# Substitutions in an antibody Fv against a DUF2493 domain-containing protein

This site on a DUF2493 domain-containing protein mixes acidic side chains with isoleucines and a polar loop. A binder has to cover the nonpolar surface while leaving nearby charges and hydrogen-bonding groups with either a partner or access to water.

Target sequence: MKVGIVGGDSSYINIVDEILDKLIKDSGVYLFTMFSAGIKGSIHTEPSLAQQYSALRGIPCVRKEYTSLDKLIQGICKEVDYLIILNDKSQPIKRLFMSYKQTGKHGSIIEI

Starting Fv: VH: DVQLQESGPSLVKPSQTLSLTCSVTGDSIENKKLSWIRKFPGNRLEYMGYVAIDGTTYYNPSLKSRISITRDTSKNQYYLDLNSVTTEDTATYYCANANLRYWGQGTLVTVSA VL: DIVLTQSPATLSVTPGNSVSLSCRASQSISNLLHWYQQKSHESPRLLIKAASTLLSGIPSRFSGSGSGTDFTLSINSVETEDFGMYFCQQNYSRNYTFGGGTKLEIK

Predicted starting complex, target first:
Amino acid sequence: MKVGIVGGDSSYINIVDEILDKLIKDSGVYLFTMFSAGIKGSIHTEPSLAQQYSALRGIPCVRKEYTSLDKLIQGICKEVDYLIILNDKSQPIKRLFMSYKQTGKHGSIIEI
Amino acid sequence: DVQLQESGPSLVKPSQTLSLTCSVTGDSIENKKLSWIRKFPGNRLEYMGYVAIDGTTYYNPSLKSRISITRDTSKNQYYLDLNSVTTEDTATYYCANANLRYWGQGTLVTVSA
Amino acid sequence: DIVLTQSPATLSVTPGNSVSLSCRASQSISNLLHWYQQKSHESPRLLIKAASTLLSGIPSRFSGSGSGTDFTLSINSVETEDFGMYFCQQNYSRNYTFGGGTKLEIK
């Protein structure tokens, strides 16, 4: 199962634990790959929460770079089986949520 | 925007149940995680537990037999119950968000005969 | 439980001097160590997340370092508003724990 995480930082790491534990309990799926997406050419001083979770818990992580926000949103909606949104109420997050909701795929939204 | 505020009695007698409310304004508590923390006289902080976004709970093992954390999404409130209190439960009680960045103002509860 | 040991318990400093506060974990917690300031009659204030990331609005004289078991909060050129209690906190386990605190006081 490919799990995307958008928003947040490592101070929210335990929420990811809680969500994955529930997925195991509810669906019996226990093999996960984290998915991390970014904008090509952006400068970041720290890894995404997906990358940090992968490093901390030893779960594989796939990283993809996109040329725009629109393509990033489309890429996430195509690639992930389950999307975790840490919602800071920003416009990129709102747009992603609306687009992902239309896919009918499962996910969790956490208000931060 | 979003604010947390603790409320409840400031004085509780030994053997009674301490009951506190964390009221949230500015946003719905649906899909939120909330923690309770207390600070003893002498500046020691203790994590008490949380209620997760799905309503499941985690409690500090030192409190597990005495503590209950619940919520009412229709009232936008979280609750802390601590049973069978002693004077050692005298503390300032806080609610805080998922990553412990935003805290309520705290409420002092004194347990005394 | 993961025990966080803070030292020193009290640190007396003249404003303008620099200080370092120690937090030592009983097991490796990666970088999942956070620093708080608490002044009298106030709620704890998060200063540093993930060992070294300074929160927005926190003065640049604060910095954090460390990974694994040994962590340091540094304050360059202490100002009078910096006096108070400092706590470390870990979220490596679900049972979050805090250090015993360091009181920063005027010398």

All structures and outcomes were computational predictions, and none was checked by experiment. Binder residues are marked HC (heavy chain) or LC (light chain), and unmarked residues belong to the target. Numbering is sequential along each chain and follows no antibody scheme. Each round started from the baseline, the best design up to that point.

## Round 1: HC Tyr50Arg/LC Ser93Thr

HC Tyr50 in CDR-H2 lay against helical Glu18 and hydrogen-bonded to it, while LC Ser93 in CDR-L3 grazed Asn14. The variant ranked better and became the baseline.

HC Arg50 formed a salt bridge with Glu18, and LC Thr93 remained peripheral. Nearby, HC Ala98 shifted from Tyr12 to Ile15. Charge pairing plausibly helped, although neither substitution was tested alone.

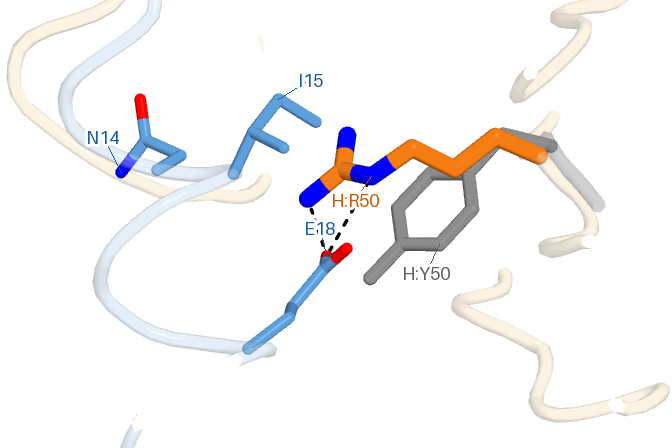
HC Tyr50Arg is shown with Asn14, Ile15 and Glu18, with the old side chain gray, the new one orange and target residues blue. Only one of the repeated predictions is pictured each time, with dashes for its possible hydrogen bonds; the discussion ignores those that don't recur across predictions.

## Round 2: LC Lys49Arg

Framework residue LC Lys49 rested against Asp9 in a salt bridge. With arginine there, predicted binding was far weaker, and the baseline was kept.

No reliable pose emerged. Since the charge was conserved, the longer reach or broader tip of arginine may have been the problem.

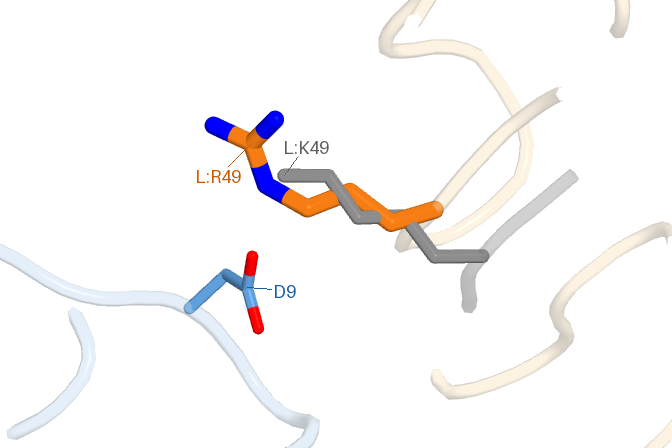
LC Lys49Arg is shown beside Asp9.

## Round 3: LC Ser30Tyr

LC Ser30 in CDR-L1 only brushed Leu56. The tyrosine variant ranked far worse and was dropped.

The complex could not be modelled with confidence. An aromatic ring may have crowded this edge, but the faint original contact did not explain so large a loss.

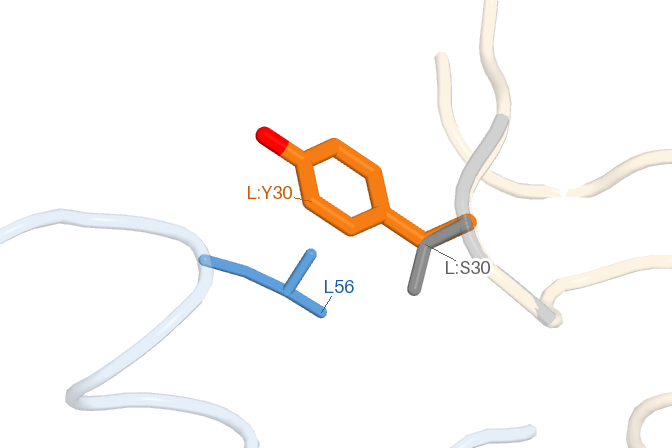
LC Ser30Tyr is overlaid on the earlier design's pose near Leu56.

## Round 4: HC Asn99Ile/LC Arg94Lys

HC Asn99 in CDR-H3 nestled against loop residues Ser11 and Tyr12, hydrogen-bonding to both. LC Arg94 in CDR-L3 lay along Asn14 and Asp17 and made a salt bridge with Asp21. The modelled interaction got much weaker, so neither substitution was kept.

The new contacts were uncertain. Isoleucine cannot make side-chain hydrogen bonds, and lysine has less reach than arginine, so either change could have contributed.

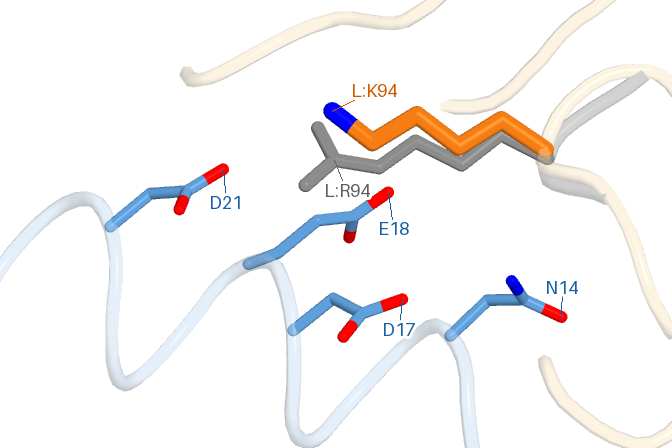
LC Arg94Lys is overlaid on the earlier design's pose with Asn14, Asp17, Glu18 and Asp21.

## Round 5: LC Leu32Val/LC Tyr96Trp

LC Leu32 in CDR-L1 touched Ser10 and Leu56, and LC Tyr96 in CDR-L3 leaned on Asn14. Together the substitutions were predicted to be severely damaging, and the baseline stood.

There was no dependable structure to inspect. Valine may have fallen short of Leu56, or tryptophan may have been too bulky beside Asn14.

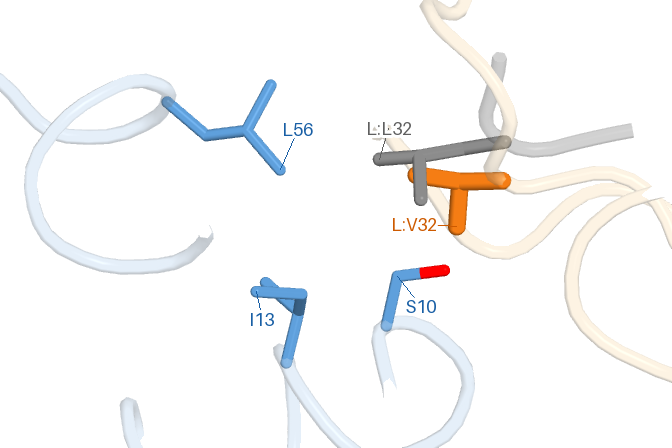
LC Leu32Val is shown with Ser10, Ile13 and Leu56.

## Round 6: HC Asn31Ser/LC Leu32Phe

HC Asn31 in CDR-H1 sat against strand residues Ile109 and Glu111, sharing a backbone-to-backbone hydrogen bond with the latter. LC Leu32 contacted Ser10 and Leu56. This variant was predicted to bind far worse and was discarded.

Its placement was unresolved. Serine offers the strand less surface, while a rigid phenyl ring might not fit the space that leucine occupied.

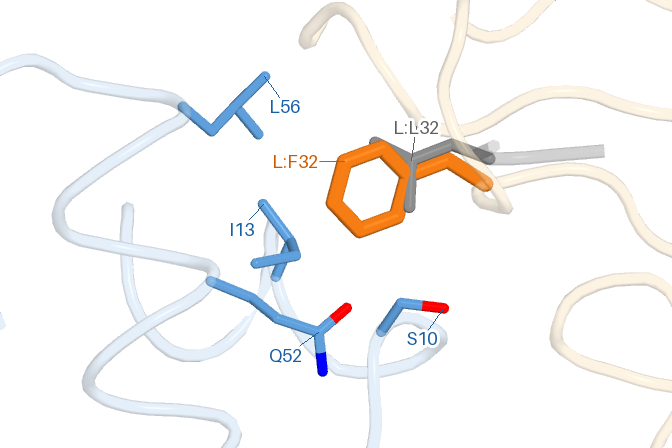
LC Leu32Phe is shown with Ser10, Ile13, Gln52 and Leu56.

## Round 7: HC Asp54Glu/LC Lys49Arg

HC Asp54 in CDR-H2 formed a salt bridge with Lys22, as LC Lys49 did with Asp9. The pair ranked far worse, leaving the baseline unchanged.

No convincing pose was found. LC Lys49Arg had already caused a large predicted loss alone, so this round revealed little about the longer acid at HC position 54.

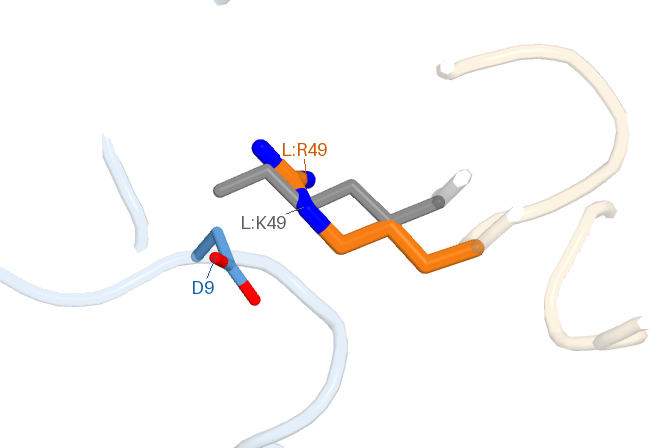
LC Lys49Arg is shown next to Asp9.

## Round 8: LC Arg94Val

LC Arg94 ran past Asn14 and Asp17 to pair with Asp21. Predicted binding was much weaker with valine, and arginine stayed.

Although the new geometry was uncertain, a short, neutral side chain could not have kept the salt bridge. Length and charge probably both suited this acidic helix face.

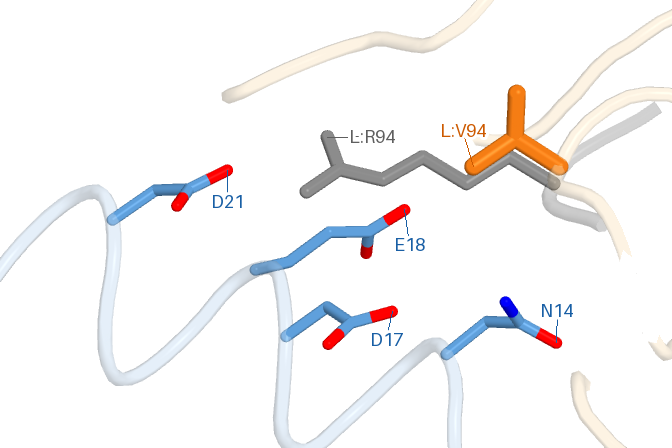
LC Arg94Val is overlaid on the earlier design's pose with Asn14, Asp17, Glu18 and Asp21.

## Round 9: LC Tyr96Gly

LC Tyr96 rested on Asn14. Glycine was predicted to be highly damaging and was not carried forward.

The Fv had no trustworthy placement. Removing the ring may have left a cavity or made CDR-L3 too flexible.

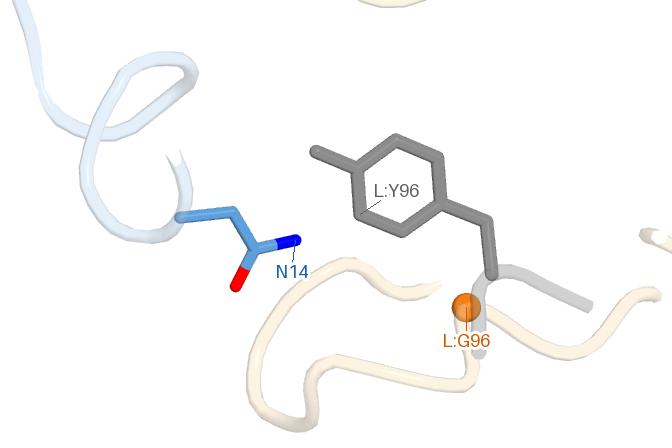
LC Tyr96Gly is shown beside Asn14.

## Round 10: HC Asn31Arg/HC Tyr58Asn

HC Asn31 contacted Ile109 and Glu111, while HC Tyr58 in CDR-H2 scarcely reached Glu18. The modelled interaction got stronger, and both substitutions entered the baseline.

HC Arg31 preserved the strand packing and the backbone hydrogen bond to Glu111, and HC Asn58 remained marginal. LC Asn91 gained a hydrogen bond to Asn14, which LC Arg94 stopped packing against. A positive charge near Glu111 may have helped, but no salt bridge appeared and the substitutions' effects could not be separated.

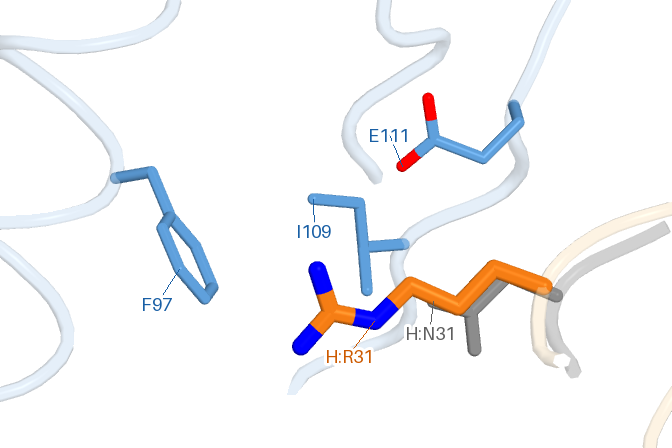
HC Asn31Arg is shown with Phe97, Ile109 and Glu111.

## Round 11: HC Ala98Met/HC Asn99Trp

In CDR-H3, HC Ala98 touched Ile15, and HC Asn99 hydrogen-bonded to Ser11 and Tyr12. The variant was predicted to bind much worse and was set aside.

Its contacts could not be assigned reliably. The added bulk may have crowded the target loop, or the loss of asparagine's hydrogen bonds may have mattered, as suspected in round 4.

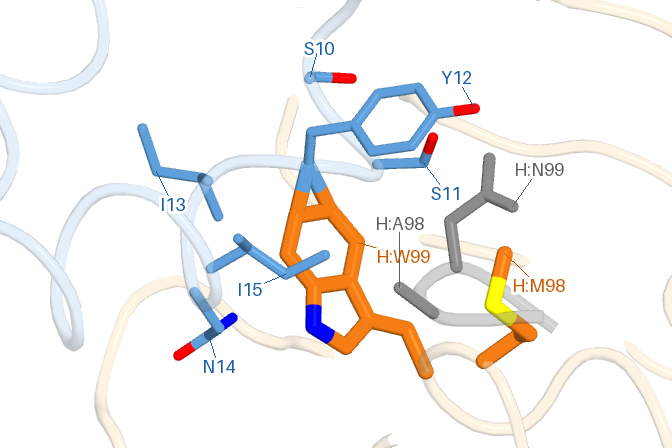
HC Ala98Met/HC Asn99Trp is shown with the target segment from Ser10 to Ile15.

## Round 12: HC Asn58Ala

HC Asn58 made only glancing contact with Glu18. Alanine ranked worse, so asparagine was retained.

HC Ala58 was equally peripheral. HC Arg50 gained packing against Glu18, while LC Asn91 lost a hydrogen bond to Asn14. The effect may have been indirect, as the local contacts did not explain it.

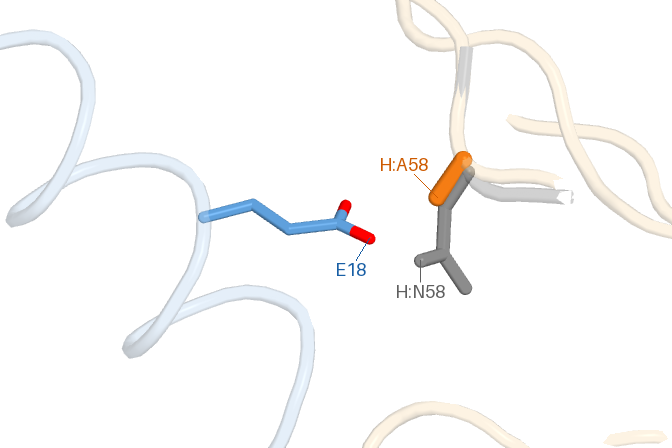
HC Asn58Ala is shown near Glu18.

## Round 13: HC Lys33Tyr

HC Lys33 in CDR-H1 lay against Ile15 and formed a salt bridge with Glu18. Predicted binding was far stronger with tyrosine, which joined the baseline.

HC Tyr33 gave up the salt bridge and contacted both Ile15 on the helix and Ile110 on the strand. Elsewhere, HC Ala98 regained Tyr12, LC Arg94 returned to Asn14, and HC Arg50 left Ile15. LC Asn91 and LC Tyr96 lost hydrogen bonds to Asn14.

The ring probably covered the isoleucines better than lysine could. With HC Arg50 already pairing with Glu18, the lysine's charge may have been dispensable.

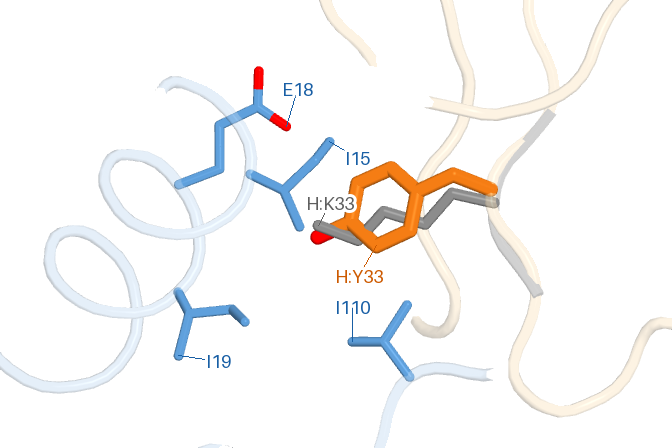
HC Lys33Tyr is shown with Ile15, Glu18, Ile19 and Ile110.

## Round 14: HC Arg31Thr/HC Arg50Ser

HC Arg31 lay along Ile109 and Glu111, and HC Arg50 supplied the salt bridge to Glu18. The modelled interaction became far weaker, and both arginines were kept.

No credible pose resulted. Leaving Glu18 without its charged partner was a plausible cause, although poorer strand packing by threonine could also have contributed.

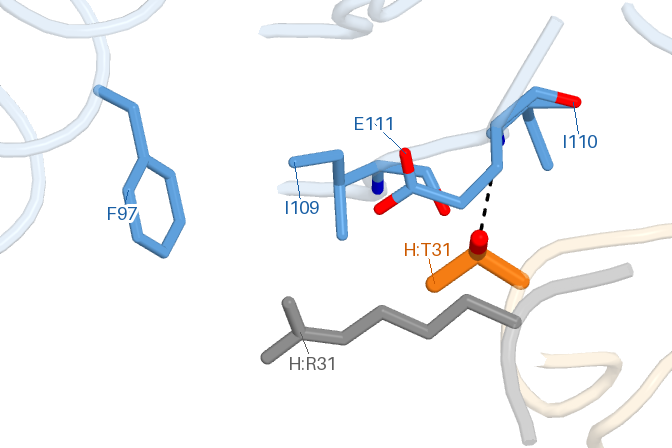
HC Arg31Thr is shown with Phe97, Ile109, Ile110 and Glu111.

## Round 15: LC Arg94Asn

LC Arg94 touched Asn14 and paired with Asp21. The asparagine variant was predicted to bind worse, and the baseline held.

LC Asn94 hydrogen-bonded to Asn14, LC Asn91 and LC Tyr96 gained bonds to the same residue, and HC Arg50 regained Ile15. These contacts apparently did not compensate for the missing Asp21 salt bridge.

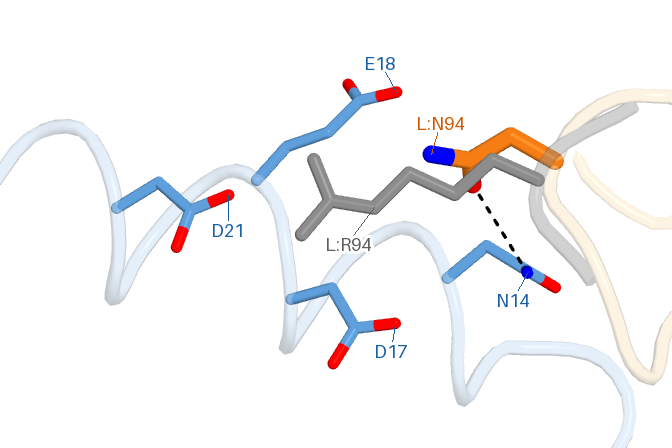
LC Arg94Asn is shown with Asn14, Asp17, Glu18 and Asp21.

## Final design: HC Asn31Arg/HC Lys33Tyr/HC Tyr50Arg/HC Tyr58Asn/LC Ser93Thr

The round 13 design was the best overall and ranked far better than the starting Fv.

Final Fv: VH: DVQLQESGPSLVKPSQTLSLTCSVTGDSIERKYLSWIRKFPGNRLEYMGRVAIDGTTNYNPSLKSRISITRDTSKNQYYLDLNSVTTEDTATYYCANANLRYWGQGTLVTVSA VL: DIVLTQSPATLSVTPGNSVSLSCRASQSISNLLHWYQQKSHESPRLLIKAASTLLSGIPSRFSGSGSGTDFTLSINSVETEDFGMYFCQQNYTRNYTFGGGTKLEIK

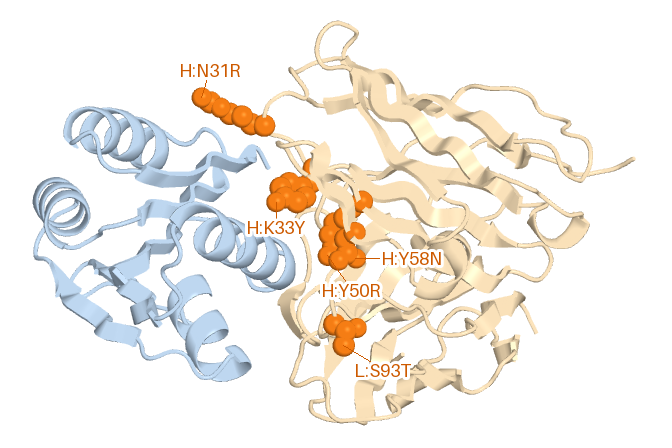
The final complex is shown with the target pale blue, the binder pale orange and side chains that differ from the start as orange spheres.

## What the target wants from a binder

On the heavy chain, the predictions favored an aromatic HC Tyr33 across Ile15 and Ile110, with a positive HC Arg50 facing Glu18. HC Arg31 followed the target strand, though its individual benefit was not isolated, and asparagine outranked alanine at HC position 58. The best design also kept a small HC Ala98 and a hydrogen-bonding HC Asn99 by the polar loop, plus acidic HC Asp27 and HC Asp54 opposite Lys89 and Lys22.

On the light chain, the predictions favored LC Lys49 at Asp9, a long, positive LC Arg94 reaching Asp21, and the ring of LC Tyr96 against Asn14. They argued against arginine at LC position 49, tyrosine at LC position 30, glycine at LC position 96 and shorter, neutral residues at LC position 94. Resizing LC Leu32 or adding hydrophobic bulk to CDR-H3 also looked unfavorable, although that evidence came only from paired substitutions.